# Point mutants of a minibinder against the ADP-ribose pyrophosphatase YjhB

A tryptophan on a β-strand is the only aromatic residue in the site considered here on YjhB, a NUDIX-family ADP-ribose pyrophosphatase from Crossiella. The site spans strand, helix and loop residues, and the binder is a helical miniprotein of 63 residues. All structures and effects on binding are computed predictions, and none is measured.

Target sequence: MPEAQDQRVRCVGAVVFDPIGRILLIRRGQPPAAGSWSIPGGRVEPGEDDHRAVIRELSEETGLTGAIDRWIGSVERPSLTGVYVIHDYSVRANAGLIRAGDDASAVAWIDGVIFDALHSAGSLSPGLAEALAGWGALPAGARAGTTPD

Starting binder sequence: SNNMTEEEIEKEIKEIYNFLFGSKKITKEQFKEALERIIILYQASDKHSRRISHLLRMLRKFL

Predicted starting complex, target first:
Amino acid sequence: MPEAQDQRVRCVGAVVFDPIGRILLIRRGQPPAAGSWSIPGGRVEPGEDDHRAVIRELSEETGLTGAIDRWIGSVERPSLTGVYVIHDYSVRANAGLIRAGDDASAVAWIDGVIFDALHSAGSLSPGLAEALAGWGALPAGARAGTTPD
Amino acid sequence: SNNMTEEEIEKEIKEIYNFLFGSKKITKEQFKEALERIIILYQASDKHSRRISHLLRMLRKFL
Repeated sequence: MPEAQDQRVRCVGAVVFDPIGRILLIRRGQPPAAGSWSIPGGRVEPGEDDHRAVIRELSEETGLTGAIDRWIGSVERPSLTGVYVIHDYSVRANAGLIRAGDDASAVAWIDGVIFDALHSAGSLSPGLAEALAGWGALPAGARAGTTPD
Repeated sequence: SNNMTEEEIEKEIKEIYNFLFGSKKITKEQFKEALERIIILYQASDKHSRRISHLLRMLRKFL
């Protein structure tokens, strides 16, 4: 009997850069995938649109406020019962101190050198570097996800 | 979370330095751990940025 992957869960992500081209990443603090670095984001809640969800997740996970700049793109990722459909947005964050939310173990501004090191170590969420590279949204100086070698 | 005292920052920098300086080879797990400790140091301190950047350059030699 085929088991259809028919449940689609809408998620959002926030692509945030500081003035010198570092990208904002969080480190997951909880299983599964504890220790993996990703852009801030999560599920869209009932009654919430994407823009409210992005700003809420950014605040909850990093303490920053900001405004949506534009939609960048989307990816699909497998879930237990179907797929996550993840819509990523460029966000212009207000100046402020970052702090990890309760569910993240760390938050940091990540430059291209550190981003590439995280990618080489297998510490980025699967497919993150490749998606960002395809959208032209890597931190300044990063090469991860652009050319396999 | 990111609230390291000056003493803790100093101790952490020295521990990472000694580990990297004293190693000929490191495992993938050791590389990942050192990298994450360096990221946390950057977050915790602007005062030590040159020393922390030196640790990152040392770590990158193991790539």

In the starting model, binder helix 2 lies against both the strands and a helical stretch of the target running from V113 to A121. Binder helix 3 meets the same stretch at target V113 and I114. Each mutant is made from, and compared with, the best design at that point, called the parent.

Mutant 1. For I39N, predicted affinity for the target is far lower than for the parent. I39, on binder helix 2, rests against a hydrophobic patch formed by target W37, I110, I114 and L118. The mutant cannot be placed on the target with confidence, so its contacts are unknown. Asparagine is close to isoleucine in size, but its amide would probably give up water here without finding enough hydrogen-bond partners in return. I39 is retained.

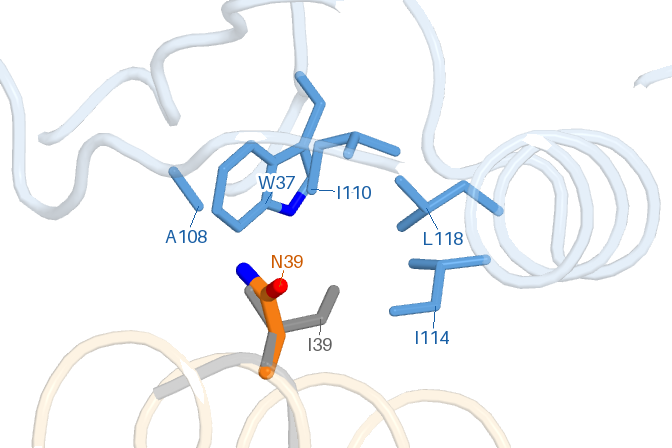
I39N laid onto the parent's pose, with the old side chain in gray, the new one in orange, and target W37, A108, I110, I114 and L118 in blue. The close-ups each come from a single predicted structure, whose polar contacts are dashed; the text follows the consensus of the predictions, so the two can differ.

Mutant 2. With R60F, computed affinity worsens. R60, on binder helix 3, lies against target V113, and phenylalanine keeps that contact while also reaching target A117. The added nonpolar contact does not account for the loss. One possibility is that a rigid ring fits awkwardly against these small side chains on the target helix. The parent is unchanged.

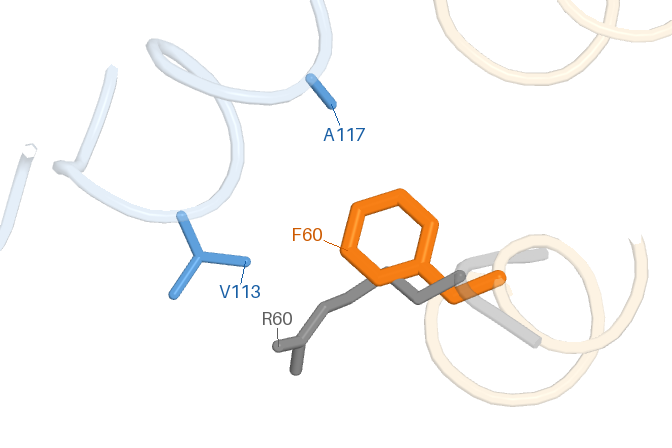
R60F beside target V113 and A117.

Mutant 3. L35V is predicted to be detrimental to binding relative to the parent. L35, on binder helix 2, contacts target A117 and L118, as does the valine that replaces it. Elsewhere, binder F31 gains contact with target A117, while binder E36 loses its packing against target R27. These shifts suggest that the helix resettles around the shorter side chain, whose β-branching is also less favorable in a helix. Leucine stays.

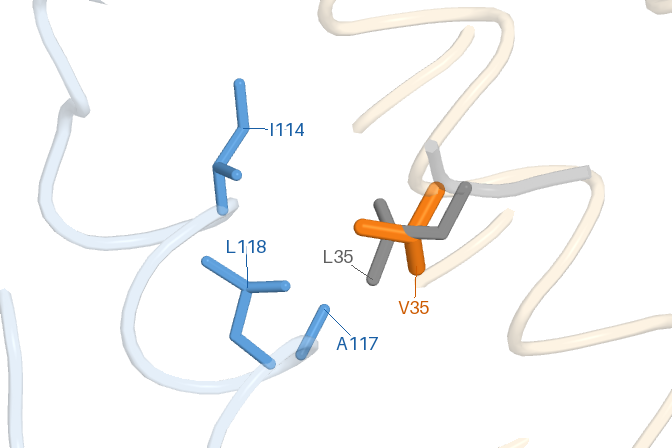
L35V with target I114, A117 and L118.

Mutant 4. The E36M mutant is expected to engage the target less strongly than the parent does. E36, on binder helix 2, lies along target R27, forms a salt bridge with it, and makes a hydrogen bond to target W37. No reliable arrangement emerges for the mutant complex. Methionine is uncharged and a poor hydrogen-bond acceptor, so the loss of these polar interactions is the likely cause. The mutation is not carried forward.

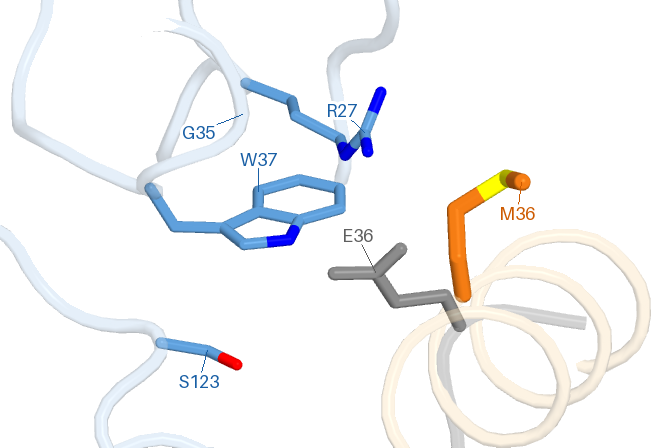
E36M with target R27, G35, W37 and S123.

Mutant 5. Modelled with the target, L35A appears to be a far weaker binder than the parent. Alanine lacks the carbons with which binder L35 reaches target A117 and L118, and the mutant's binding mode is uncertain. Because alanine suits helices well, the result points to lost hydrophobic packing more than to a destabilized helix 2. L35 is again retained.

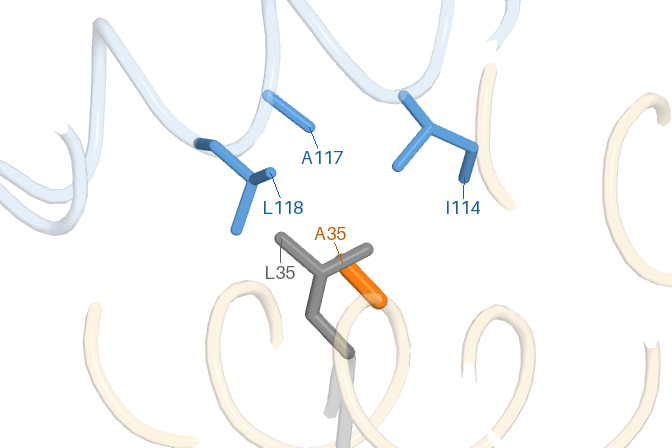
L35A beside target I114, A117 and L118.

Mutant 6. For R60L, predicted affinity is far higher than for the parent. Where arginine rests on target V113, the leucine on binder helix 3 only grazes V113 and A117, so direct contact does not explain the size of the gain. A medium-sized aliphatic residue may suit this nonpolar edge better than a charged arginine or a bulky phenylalanine, and it may also steady the binder's own fold. The R60L mutant becomes the parent.

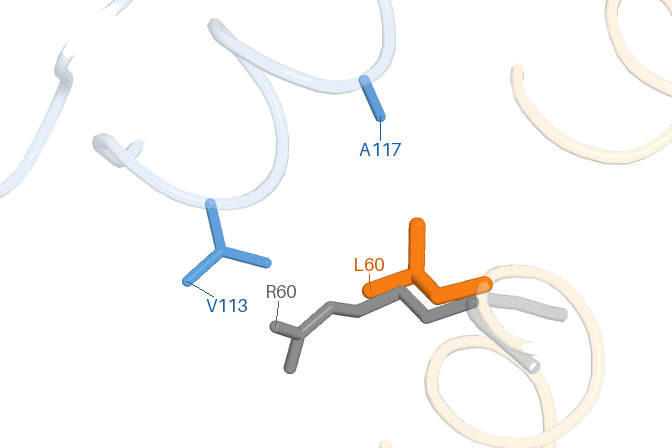
R60L with target V113 and A117.

Mutant 7. With L35V, now made alongside L60, computed affinity worsens sharply. The parent's L35 sits against target A117 and L118, whereas this valine mutant has no dependable placement on the target. Valine is thus disfavored in both backgrounds. Together with the alanine result, this suggests that binder position 35 needs the reach of leucine to fill the space against the target helix. The parent keeps L35.

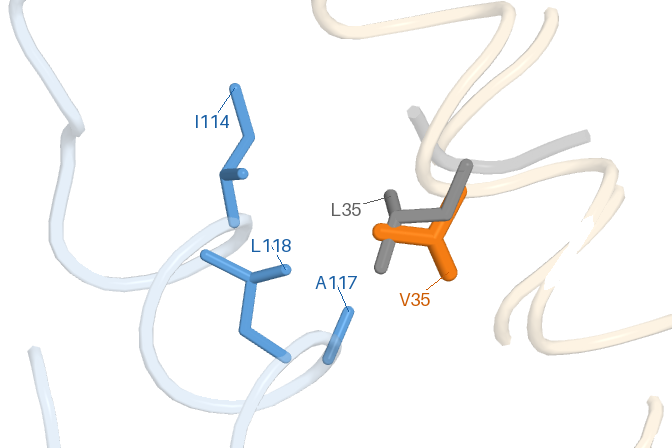
L35V shown with target I114, A117 and L118.

Mutant 8. K32H is predicted to be strongly detrimental to binding. K32, on binder helix 2, makes only glancing contact with target S123, a loop residue, while histidine forms a hydrogen bond to it. The contacts therefore leave the loss unexplained. Histidine's lower helix propensity or the removal of a positive charge could contribute, and a new hydrogen bond in a model need not mean a better design. K32 stays.

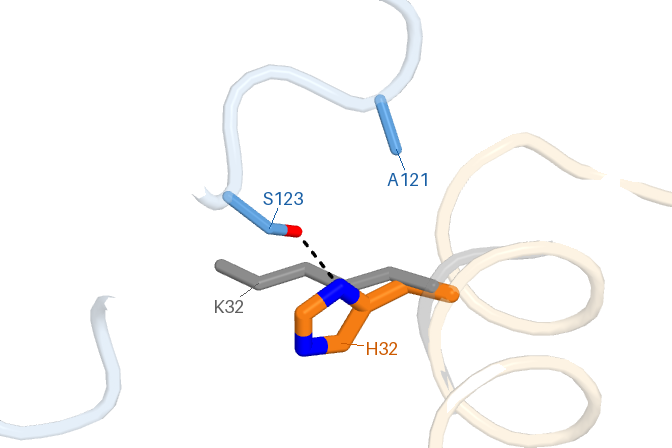
K32H near target A121 and S123.

Mutant 9. The I39T mutant is expected to engage the target much less strongly than the parent does. Threonine keeps the β-branched shape of binder I39 but is smaller and carries a hydroxyl. The modelled complex is too uncertain to show what remains of the packing against target W37, I110, I114 and L118. As with asparagine, a polar group seems poorly suited to this patch, and branching alone appears insufficient. The mutation is set aside.

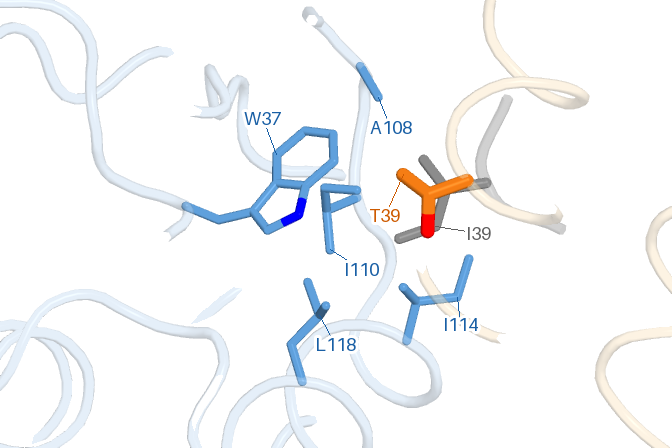
I39T among target W37, A108, I110, I114 and L118.

Mutant 10. In the modelled complex, L60A appears to bind far more weakly than the parent. Binder L60 only brushes target V113 and A117, yet shortening it leaves the binder without a well-defined position on the target. This argues that the benefit of R60L involves more than removing arginine, since alanine removes it too. The leucine side chain itself seems to matter, perhaps by supporting helix 3 or shielding the edge of the interface. L60 is kept.

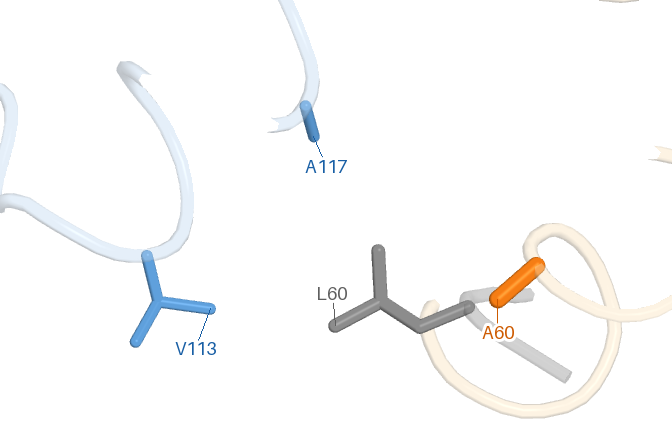
L60A beside target V113 and A117.

Mutant 11. For Q43N, predicted affinity is similar to that of the parent. Q43, late in binder helix 2, lies against target A108. Asparagine preserves this contact and shows a hydrogen bond to the backbone of target W109. Either amide length seems to be accommodated along this strand, and the hydrogen bond may do little more than replace one made to water. The parent retains Q43.

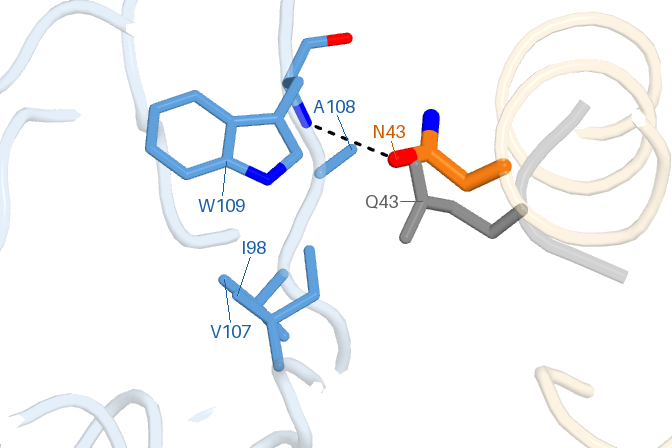
Q43N with target I98, V107, A108 and W109.

Mutant 12. With N2G, computed affinity is essentially maintained. N2, in the binder's N-terminal loop, makes marginal contact with target I98, and glycine has no persistent contact with the target. Chain ends are often mobile, so a light touch from this position probably contributes little. The mutation is not adopted.

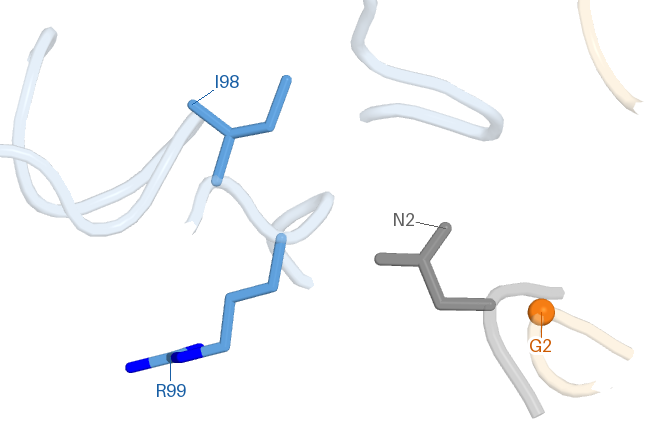
N2G near target I98 and R99.

Mutant 13. L56F is predicted to impair binding relative to the parent. L56, on binder helix 3, contacts target I114, while phenylalanine spreads over target V113, I114 and A117. As with R60F, an aromatic ring touches more of the target helix and yet the design fares worse. The contacts alone give no reason, although the extra bulk may keep the neighboring binder side chains from seating well. L56 stays.

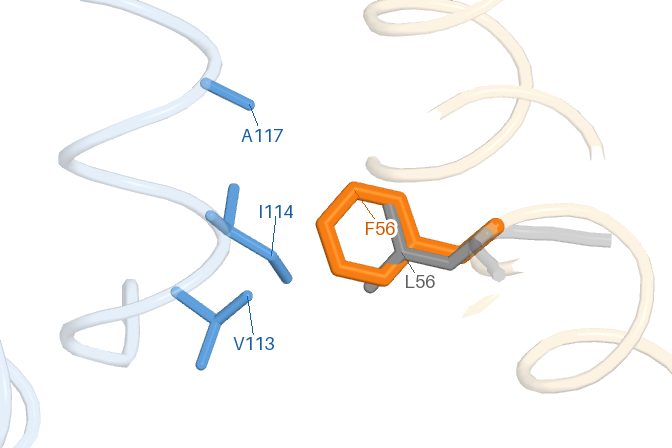
L56F with target V113, I114 and A117.

Mutant 14. The E36D mutant is expected to engage the target more strongly than the parent does. On binder helix 2, aspartate reproduces the glutamate's interactions, namely packing and a salt bridge with target R27 and a hydrogen bond to target W37. With the partners unchanged, the reason can only be inferred. The shorter side chain may place its carboxylate more favorably, or lose less freedom on binding. E36D joins R60L in the new parent.

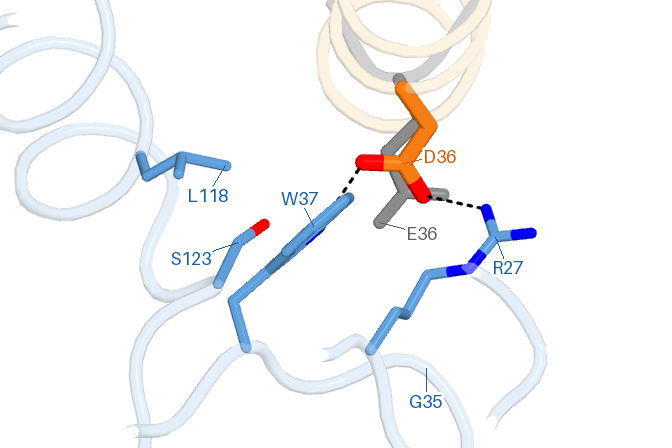
E36D with target R27, G35, W37, L118 and S123.

Mutant 15. Modelled against the target, I39H appears to be a much weaker binder than the parent. The hydrophobic contacts of binder I39 with target W37, I110, I114 and L118 give way to a complex that cannot be reliably positioned. A flat, polar imidazole is probably a poor match in both shape and chemistry. Asparagine, threonine and histidine differ in form but all bring polarity, which is the simplest shared explanation for their outcomes. I39 is retained.

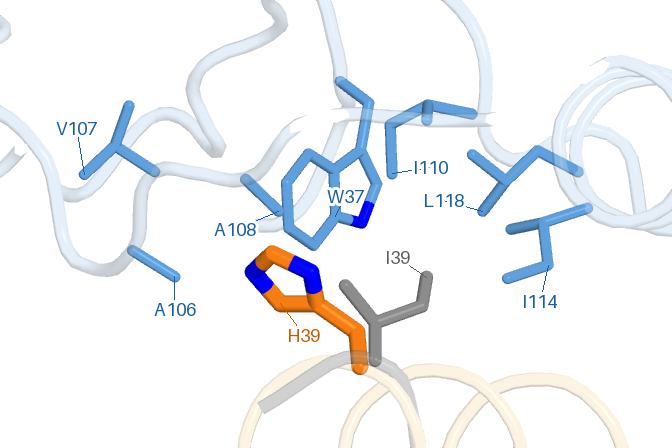
I39H laid onto the parent's pose, with target W37, A106, V107, A108, I110, I114 and L118.

Mutant 16. For K28G, predicted affinity is about the same as for the parent. K28, near the start of binder helix 2, leans on target A121, and glycine makes no lasting contact there. The contact is peripheral and made by a flexible side chain, which may be why it is dispensable. The parent keeps K28.

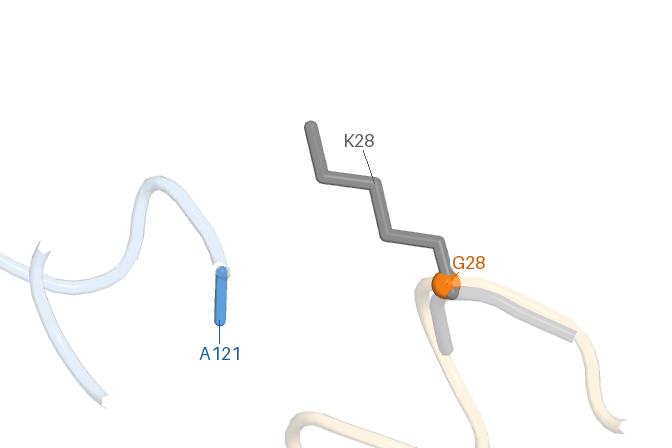
K28G beside target A121.

The best design in the series is mutant 14, which carries R60L and E36D. Its predicted binding is far better than that of the starting design, and its interface is modelled with confidence.

Final binder sequence: SNNMTEEEIEKEIKEIYNFLFGSKKITKEQFKEALDRIIILYQASDKHSRRISHLLRMLLKFL

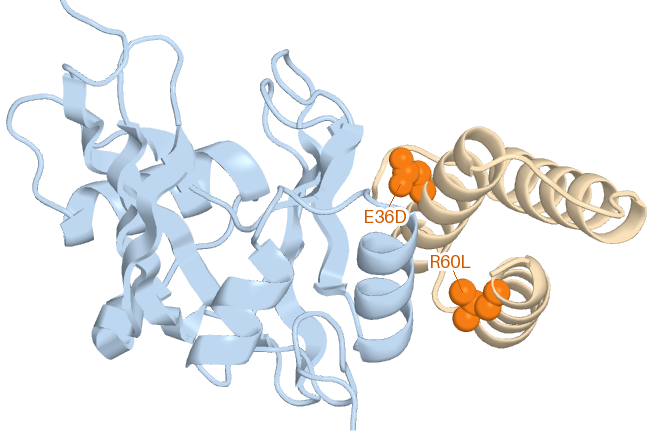
The whole final complex, with the target in pale blue, the binder in pale orange, and the side chains that differ from the start, D36 and L60, as orange spheres.

For this target, the predictions favor an aliphatic core on binder helix 2. Isoleucine at position 39 covers target W37, I110, I114 and L118, and leucine at position 35 meets target A117 and L118. Beside this core they favor a carboxylate at binder position 36 to pair with target R27 and W37, with aspartate ahead of glutamate and glutamate ahead of methionine. On helix 3, leucine is the preferred residue among those tried at both 56 and 60. Binder L60 and K32 are sensitive to substitution despite light contact when tested, and K32 rests on target A121 in the final model.

Binder F31, I40, Y42 and L63 extend the interface against target A121, A106, I114 and S120, respectively, but their preferences are untested. Binder positions 2, 28 and 43 tolerate the one substitution tried at each. The predictions disfavor polar residues at 39, shorter side chains at 35, loss of the acid at 36, histidine at 32, arginine or alanine at 60, and phenylalanine at 56 or 60, even where the replacement appears to add contact with the target.